User: The target is a DUF306 domain-containing protein from Marinomonas, possibly just one domain of it: MKTLLIFSCLVFSALAQAKEMPSTELIQARLDASGLTKVGQWNDSQDGISQRIDGGTIVITKDGFAAAMELVETSDSELELSFLKANNVCVSGALESIDMAQHTTLRQSMRKSFNSSLTAYENRATTSAWGYQFKTELAKHNGSTLAICGLR

The starting design is a 70-residue minibinder: KKLSPEAREGHRKGIKFLQNSPEPYSYEDQTLFAKAAEAAGEGNEEEVRRAVSKMSPKMQAAYKEFLESQ

Folding the sequences together gives this model.
Amino acid sequence: MKTLLIFSCLVFSALAQAKEMPSTELIQARLDASGLTKVGQWNDSQDGISQRIDGGTIVITKDGFAAAMELVETSDSELELSFLKANNVCVSGALESIDMAQHTTLRQSMRKSFNSSLTAYENRATTSAWGYQFKTELAKHNGSTLAICGLR
Amino acid sequence: KKLSPEAREGHRKGIKFLQNSPEPYSYEDQTLFAKAAEAAGEGNEEEVRRAVSKMSPKMQAAYKEFLESQ
């Protein structure tokens, strides 16, 4: 391959490299400090730690932040409210994990991406968040719908 | 379980306001905000006052902005 082509591939690859997420301990400390989670309520899980919170579960693995939020489907109004609350936990938890909770514009773009999962192909959405990937998915588990989200 | 048409419209307006807000709100505050918006839709001032009284000061300020935007 010509030198210019090789250089272009290397530059593109370097620009596309994923950042490493903060350590599990640092993410945990940030989430606890934010009030989304509580010190002393973390449990061991398969590849990290987890905590039951109001409306769902937050998980921290070596790959980063995740949450599984329960959607309440007993009425359209309860679904809308639970979806909004899941959006807030997912976006705030992801931003706190990387110490970007004060970034208003990024918060709004991540909220929009989360909302798009309702109509997106396979109910999945992905957007970039400060060089990380914020992903959301709506999935059925045991007859209930979860909003599953992560930053990695 | 099922909201009256007036409460449903109040709920819809409240959810839309929260969706467009640049600020994060707690899980409980968002529930209280929705309850207040539903009650306001039905003209139930007692329930509005009850829900608002339980909100954080930040959420109370947002609810005032919501009412003024209507």

Where does it sit?

Expert: Mainly against a helical stretch of the target that includes Ser77, Glu80, Leu81, Leu84, Lys85 and Asn88, with Asp54, Arg107 and Arg111 also involved. The binder uses its first two helices and the loop between them. All structures and outcomes here are predicted, not measured.

User: Is the binder's Gln30Leu mutation predicted to strengthen or weaken binding?

Expert: Predicted to strengthen it, so this becomes the working design. Both side chains rest against target Lys85 and Asn88 from helix 2. Leucine probably suits the hydrocarbon stem of that lysine better than a polar amide does.

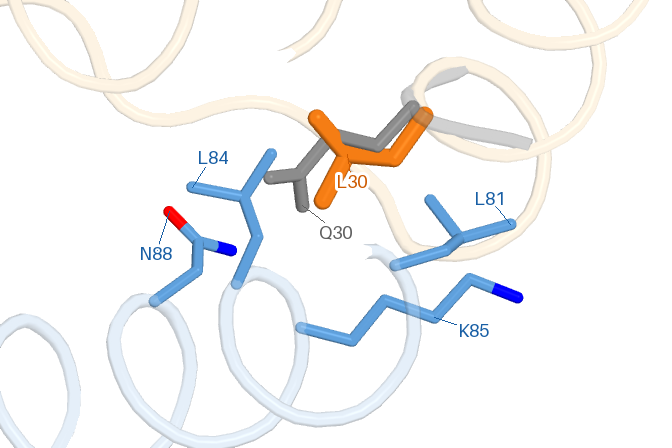
Gln30Leu beside target Leu81, Leu84, Lys85 and Asn88, with the old side chain gray, the new one orange and target residues blue. Each close-up shows one of several predicted models, with close polar atoms joined by dashes; the discussion ignores those that don't recur across predictions.

User: Would a Tyr25Ile variant be expected to bind more weakly than the working design, or more strongly?

Expert: Much more weakly, by prediction. This loop position keeps its backbone hydrogen bond to target Asn88, and binder Ile15 and Pro22 even gain contacts. The contacts don't explain the loss.

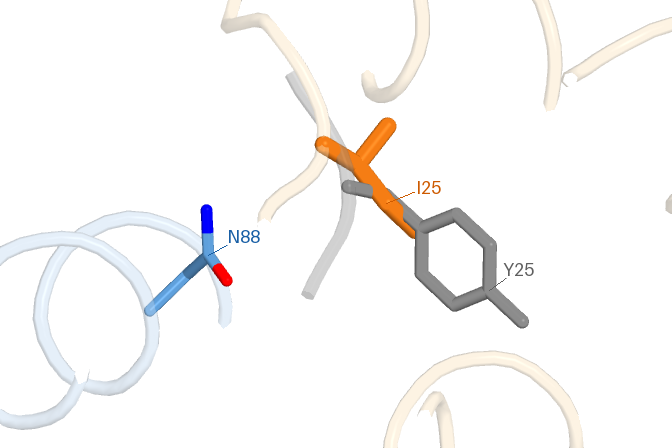
Tyr25Ile beside target Asn88.

User: Is the predicted effect of Gln19Met on affinity positive, negative or null?

Expert: Negative, as modelled. Gln19, in helix 1, only grazes target Leu84 and Arg111, while methionine lies against Phe83, Leu84 and Asn115. The extra contact brings no benefit, for reasons that are unclear.

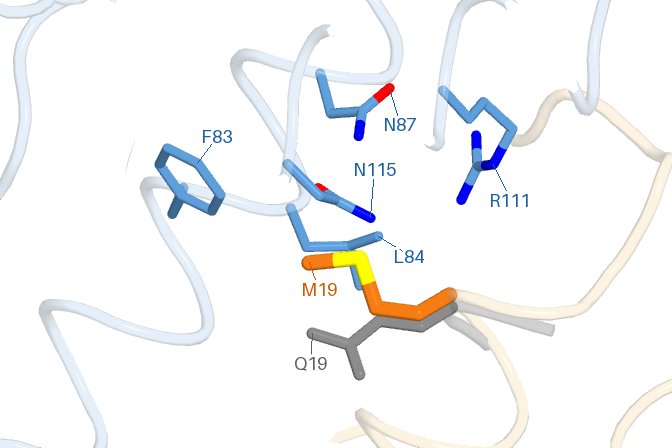
Gln19Met with target Phe83, Leu84, Asn87, Arg111 and Asn115.

User: Is His11Gln expected to strengthen or weaken binding?

Expert: It is predicted to weaken it. From helix 1, histidine touches target Ser77 and hydrogen-bonds to its backbone. Glutamine keeps the touch but loses the bond, which may be the cost.

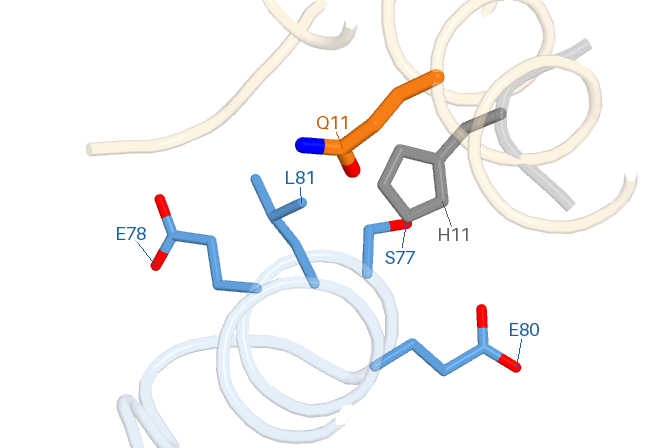
His11Gln with target Ser77, Glu78, Glu80 and Leu81.

User: Would the Leu30Glu variant be predicted to bind more weakly or more strongly?

Expert: Far more weakly, as computed. Glutamate lies against target Leu84 and Lys85 and hydrogen-bonds to Asn88, while binder Tyr25 loses its own bond to Asn88. Partly burying a charge without a salt bridge is probably expensive.

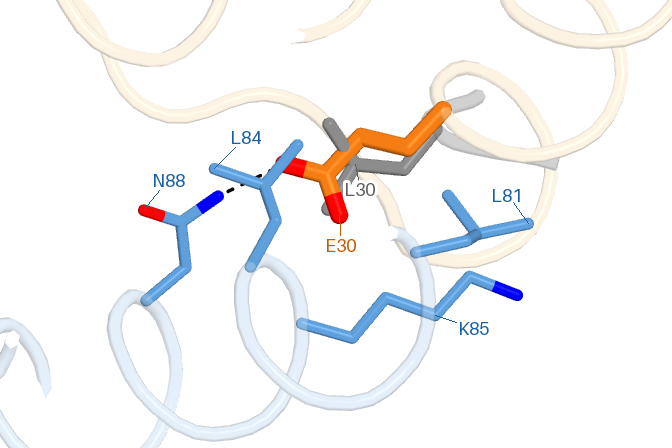
Leu30Glu with target Leu81, Leu84, Lys85 and Asn88.

User: What effect do Gln19Met and Glu23Leu together have on modelled affinity?

Expert: A negative one is predicted. Met19 meets target Leu84. In the loop, Glu23 has no lasting contact, whereas Leu23 bonds to target Arg111 through its backbone, which needs no particular side chain. Gln19Met is also unfavorable alone, and the leucine does not rescue it.

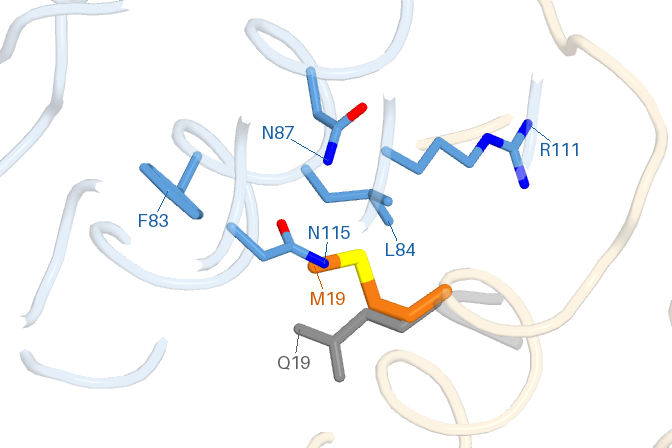
Gln19Met with target Phe83, Leu84, Asn87, Arg111 and Asn115.

User: Is Tyr27Met predicted to strengthen or weaken binding?

Expert: Predicted to strengthen it, and the mutation is carried forward. The tyrosine on helix 2 presses against target Asp54, Gly55, Met69 and Lys85; methionine touches only Lys85 and Val89. The ring may be too bulky for this spot.

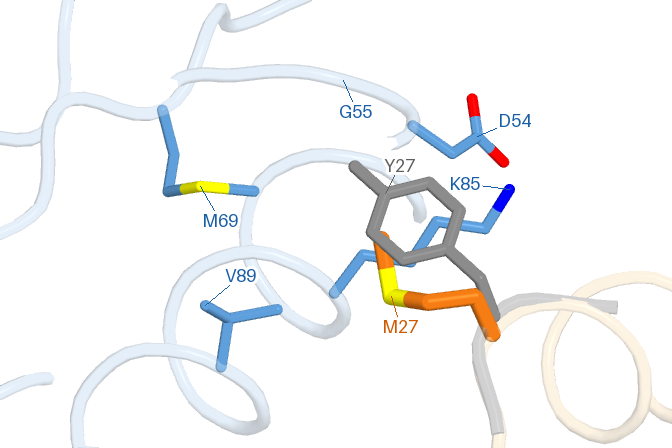
Tyr27Met with target Asp54, Gly55, Met69, Lys85 and Val89.

User: Would a variant with Met27Ala and Tyr63Phe be expected to bind more weakly or more strongly?

Expert: More strongly, by prediction, so both mutations join the working design. Ala27 sits against target Asp54 and Lys85. Binder Glu28 gains a salt bridge to target Lys38 and Thr31 a hydrogen bond to Asp54, though Pro24 loses its packing against Arg107. A smaller residue may let helix 2 settle closer. Position 63, in helix 4, has no consistent target contact either way, but neither mutation can be credited alone.

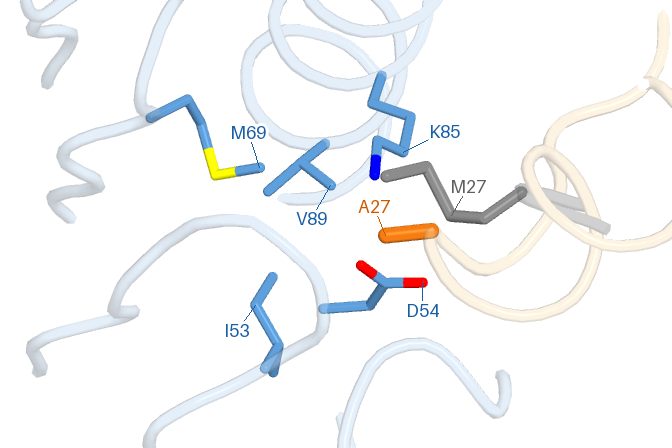
Met27Ala with target Ile53, Asp54, Met69, Lys85 and Val89.

User: Is the effect of His11Leu plus Glu28Ala positive, negative or null?

Expert: Strongly negative for predicted affinity. Leucine still touches target Ser77 but cannot hydrogen-bond to its backbone. Alanine gives up the bridge to target Lys38 and merely brushes Asp54. Either loss could contribute.

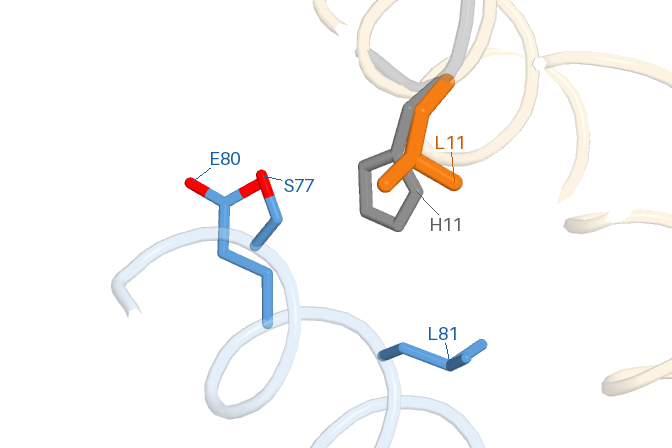
His11Leu with target Ser77, Glu80 and Leu81.

User: Are Leu30Tyr and Thr31Met together expected to strengthen or weaken binding?

Expert: They are predicted to weaken it greatly. In the working design, Leu30 nestles among target Leu84, Lys85 and Asn88, and Thr31 hydrogen-bonds to Asp54 and Lys85. The variant cannot be placed reliably, so its contacts are unknown. Crowding and loss of the threonine hydroxyl are both plausible causes.

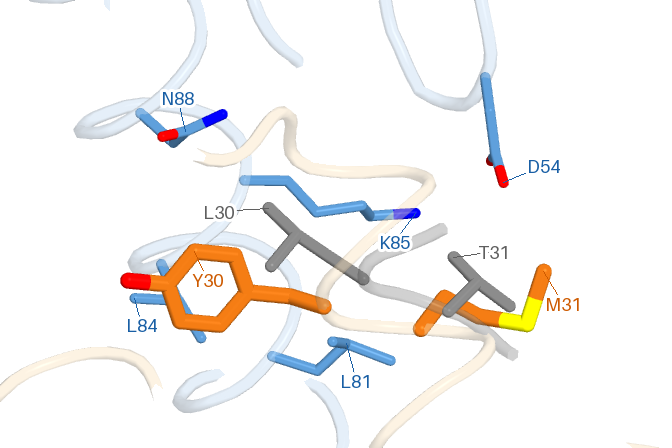
Leu30Tyr and Thr31Met, laid onto the working design's pose, with target Asp54, Leu81, Leu84, Lys85 and Asn88.

User: Would the Gln19Glu variant be expected to bind more weakly or more strongly?

Expert: Probably neither; predicted binding is roughly equal, and Gln19 stays. Glutamate makes a backbone hydrogen bond with target Arg111, which glutamine only skims, but its charge forms no salt bridge.

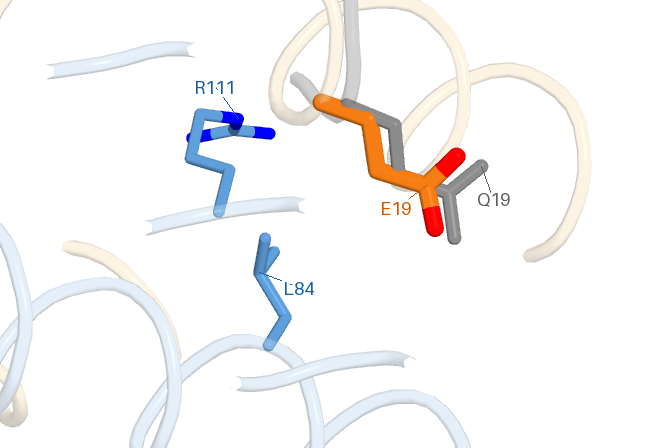
Gln19Glu with target Leu84 and Arg111.

User: What effect do Ile15Val and Glu28Asp have on predicted affinity?

Expert: Negative, as computed. Ile15, in helix 1, covers target Leu81 and Leu84, while the shorter valine hardly reaches Leu84. Aspartate keeps the bridge to target Lys38 but puts its negative charge near Asp54. Lost packing, repulsion or both could be responsible.

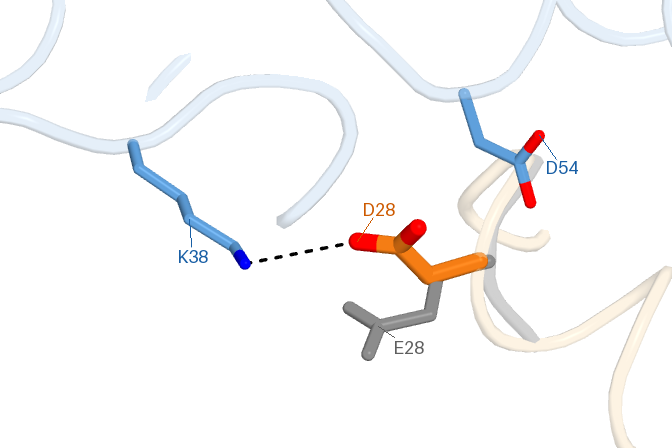
Glu28Asp with target Lys38 and Asp54.

User: Is Thr31Asn predicted to strengthen or weaken binding?

Expert: Predicted to weaken it. Asparagine keeps the hydrogen bond to target Lys85 but not to Asp54. Binder Glu28 also loses its salt bridge, while Arg8 gains one with target Glu80. Threonine's hydroxyl, able to donate and accept, seems better placed to serve both Asp54 and Lys85.

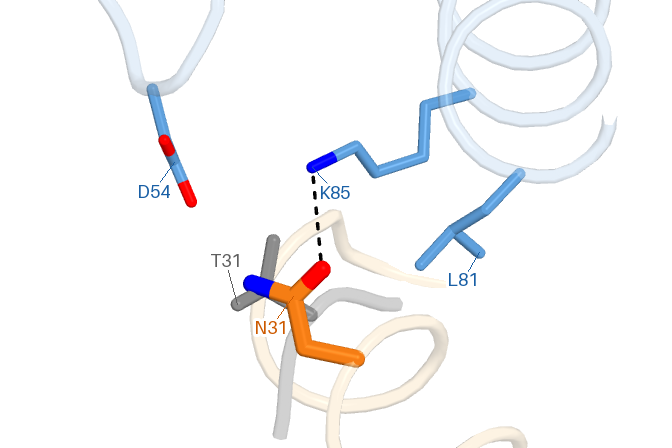
Thr31Asn with target Asp54, Leu81 and Lys85.

User: Would the Gln19Tyr variant be predicted to bind more weakly or more strongly?

Expert: About equally, as modelled, so the working design is unchanged. Tyrosine goes beyond glutamine's light touch, resting on target Leu84 and Asn87 and making a backbone hydrogen bond with Arg111. Again, more contact here brings no predicted gain.

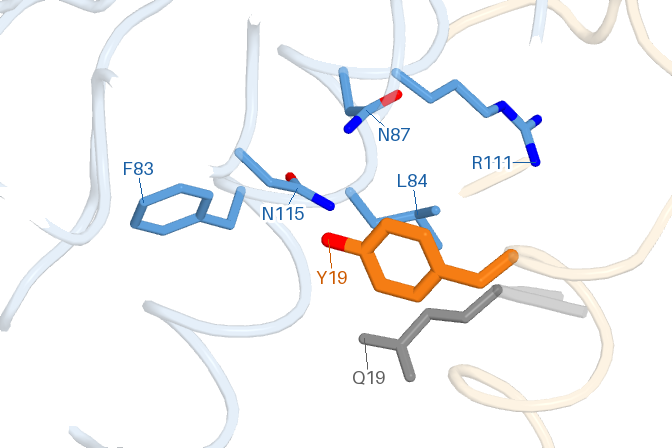
Gln19Tyr with target Phe83, Leu84, Asn87, Arg111 and Asn115.

User: Is the effect of Glu28Thr positive, negative or null?

Expert: Null for predicted affinity, and Glu28 stays. Threonine drops the bridge to target Lys38 and just grazes Asp54, so that bridge appears dispensable. This casts suspicion on His11Leu in the earlier pairing with Glu28Ala, without proving it responsible.

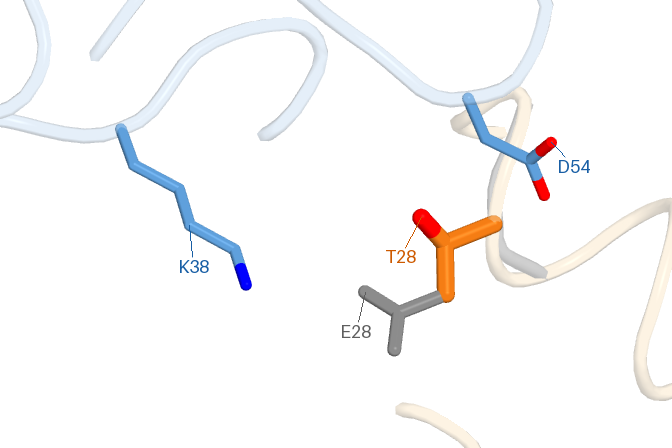
Glu28Thr with target Lys38 and Asp54.

User: Is Pro24Phe with Leu30Ile expected to strengthen or weaken binding?

Expert: It is predicted to weaken it sharply. Phenylalanine lies against target Leu36, Asn88 and Ser92, where the loop proline makes little contact, and Ile30 keeps leucine's partners. Despite gains elsewhere, helix 2 loses its links from Glu28, Thr31 and Ala34 to target Lys38, Asp54 and Leu81, respectively. A reshaped loop or isoleucine's branching close to the backbone could shift that helix.

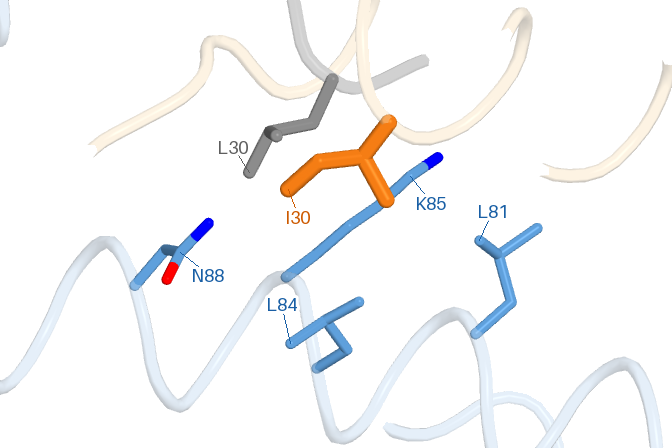
Leu30Ile with target Leu81, Leu84, Lys85 and Asn88.

User: Would a variant with Leu18Gln and Leu30Ile be expected to bind more weakly or more strongly?

Expert: Much more weakly, by prediction, and no trustworthy placement emerges. Both original leucines touch target Leu84, Leu18 doing so from helix 1. A polar glutamine may suit that greasy patch poorly, but Leu30Ile is shared with the previous variant and could be to blame.

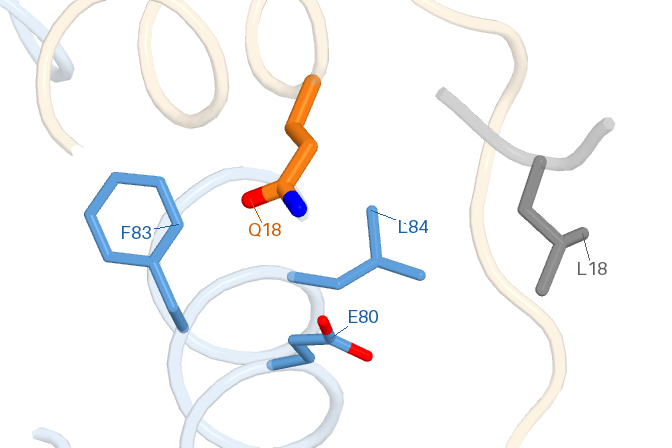
Leu18Gln, laid onto the working design's pose, with target Glu80, Phe83 and Leu84.

User: Which design comes out best overall?

Expert: The one carrying Tyr27Ala, Gln30Leu and Tyr63Phe. It is predicted to bind far better than the start, with a confidently modelled interface.

Its sequence is: KKLSPEAREGHRKGIKFLQNSPEPYSAEDLTLFAKAAEAAGEGNEEEVRRAVSKMSPKMQAAFKEFLESQ

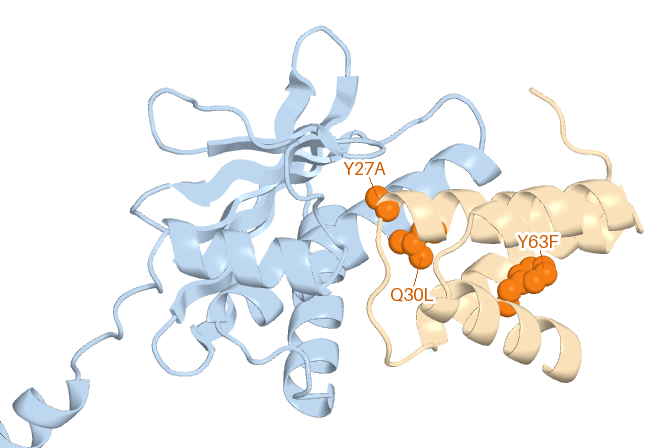
The final complex, with the target pale blue, the binder pale orange and side chains that differ from the start as orange spheres.

User: So what does this target want from a binder?

Expert: The predictions favor nonpolar cover for target Leu81, Leu84 and the stem of Lys85, supplied by binder Ile15, Leu18, Leu30 and Ala34. Leucine at 30 has the clearest support; 15 and 18 change only in pairs, and 34 is untested. Position 27 does better with less bulk than tyrosine, and the best design has alanine.

Around that core, they favor well-placed hydrogen bonds: binder His11 to the backbone of target Ser77, and Thr31 to Asp54 and Lys85. Binder Arg8, also untested, pairs with target Asp76 and Ser77. The binder's loop uses its backbone to bond with target Asn88, Arg107 and Arg111, yet Tyr25 is worth keeping.

They disfavor glutamate at 30, isoleucine at 25, methionine at 19, glutamine at 11 and asparagine at 31. Added contacts at 19 bring no predicted benefit, and the salt bridge from 28 appears optional.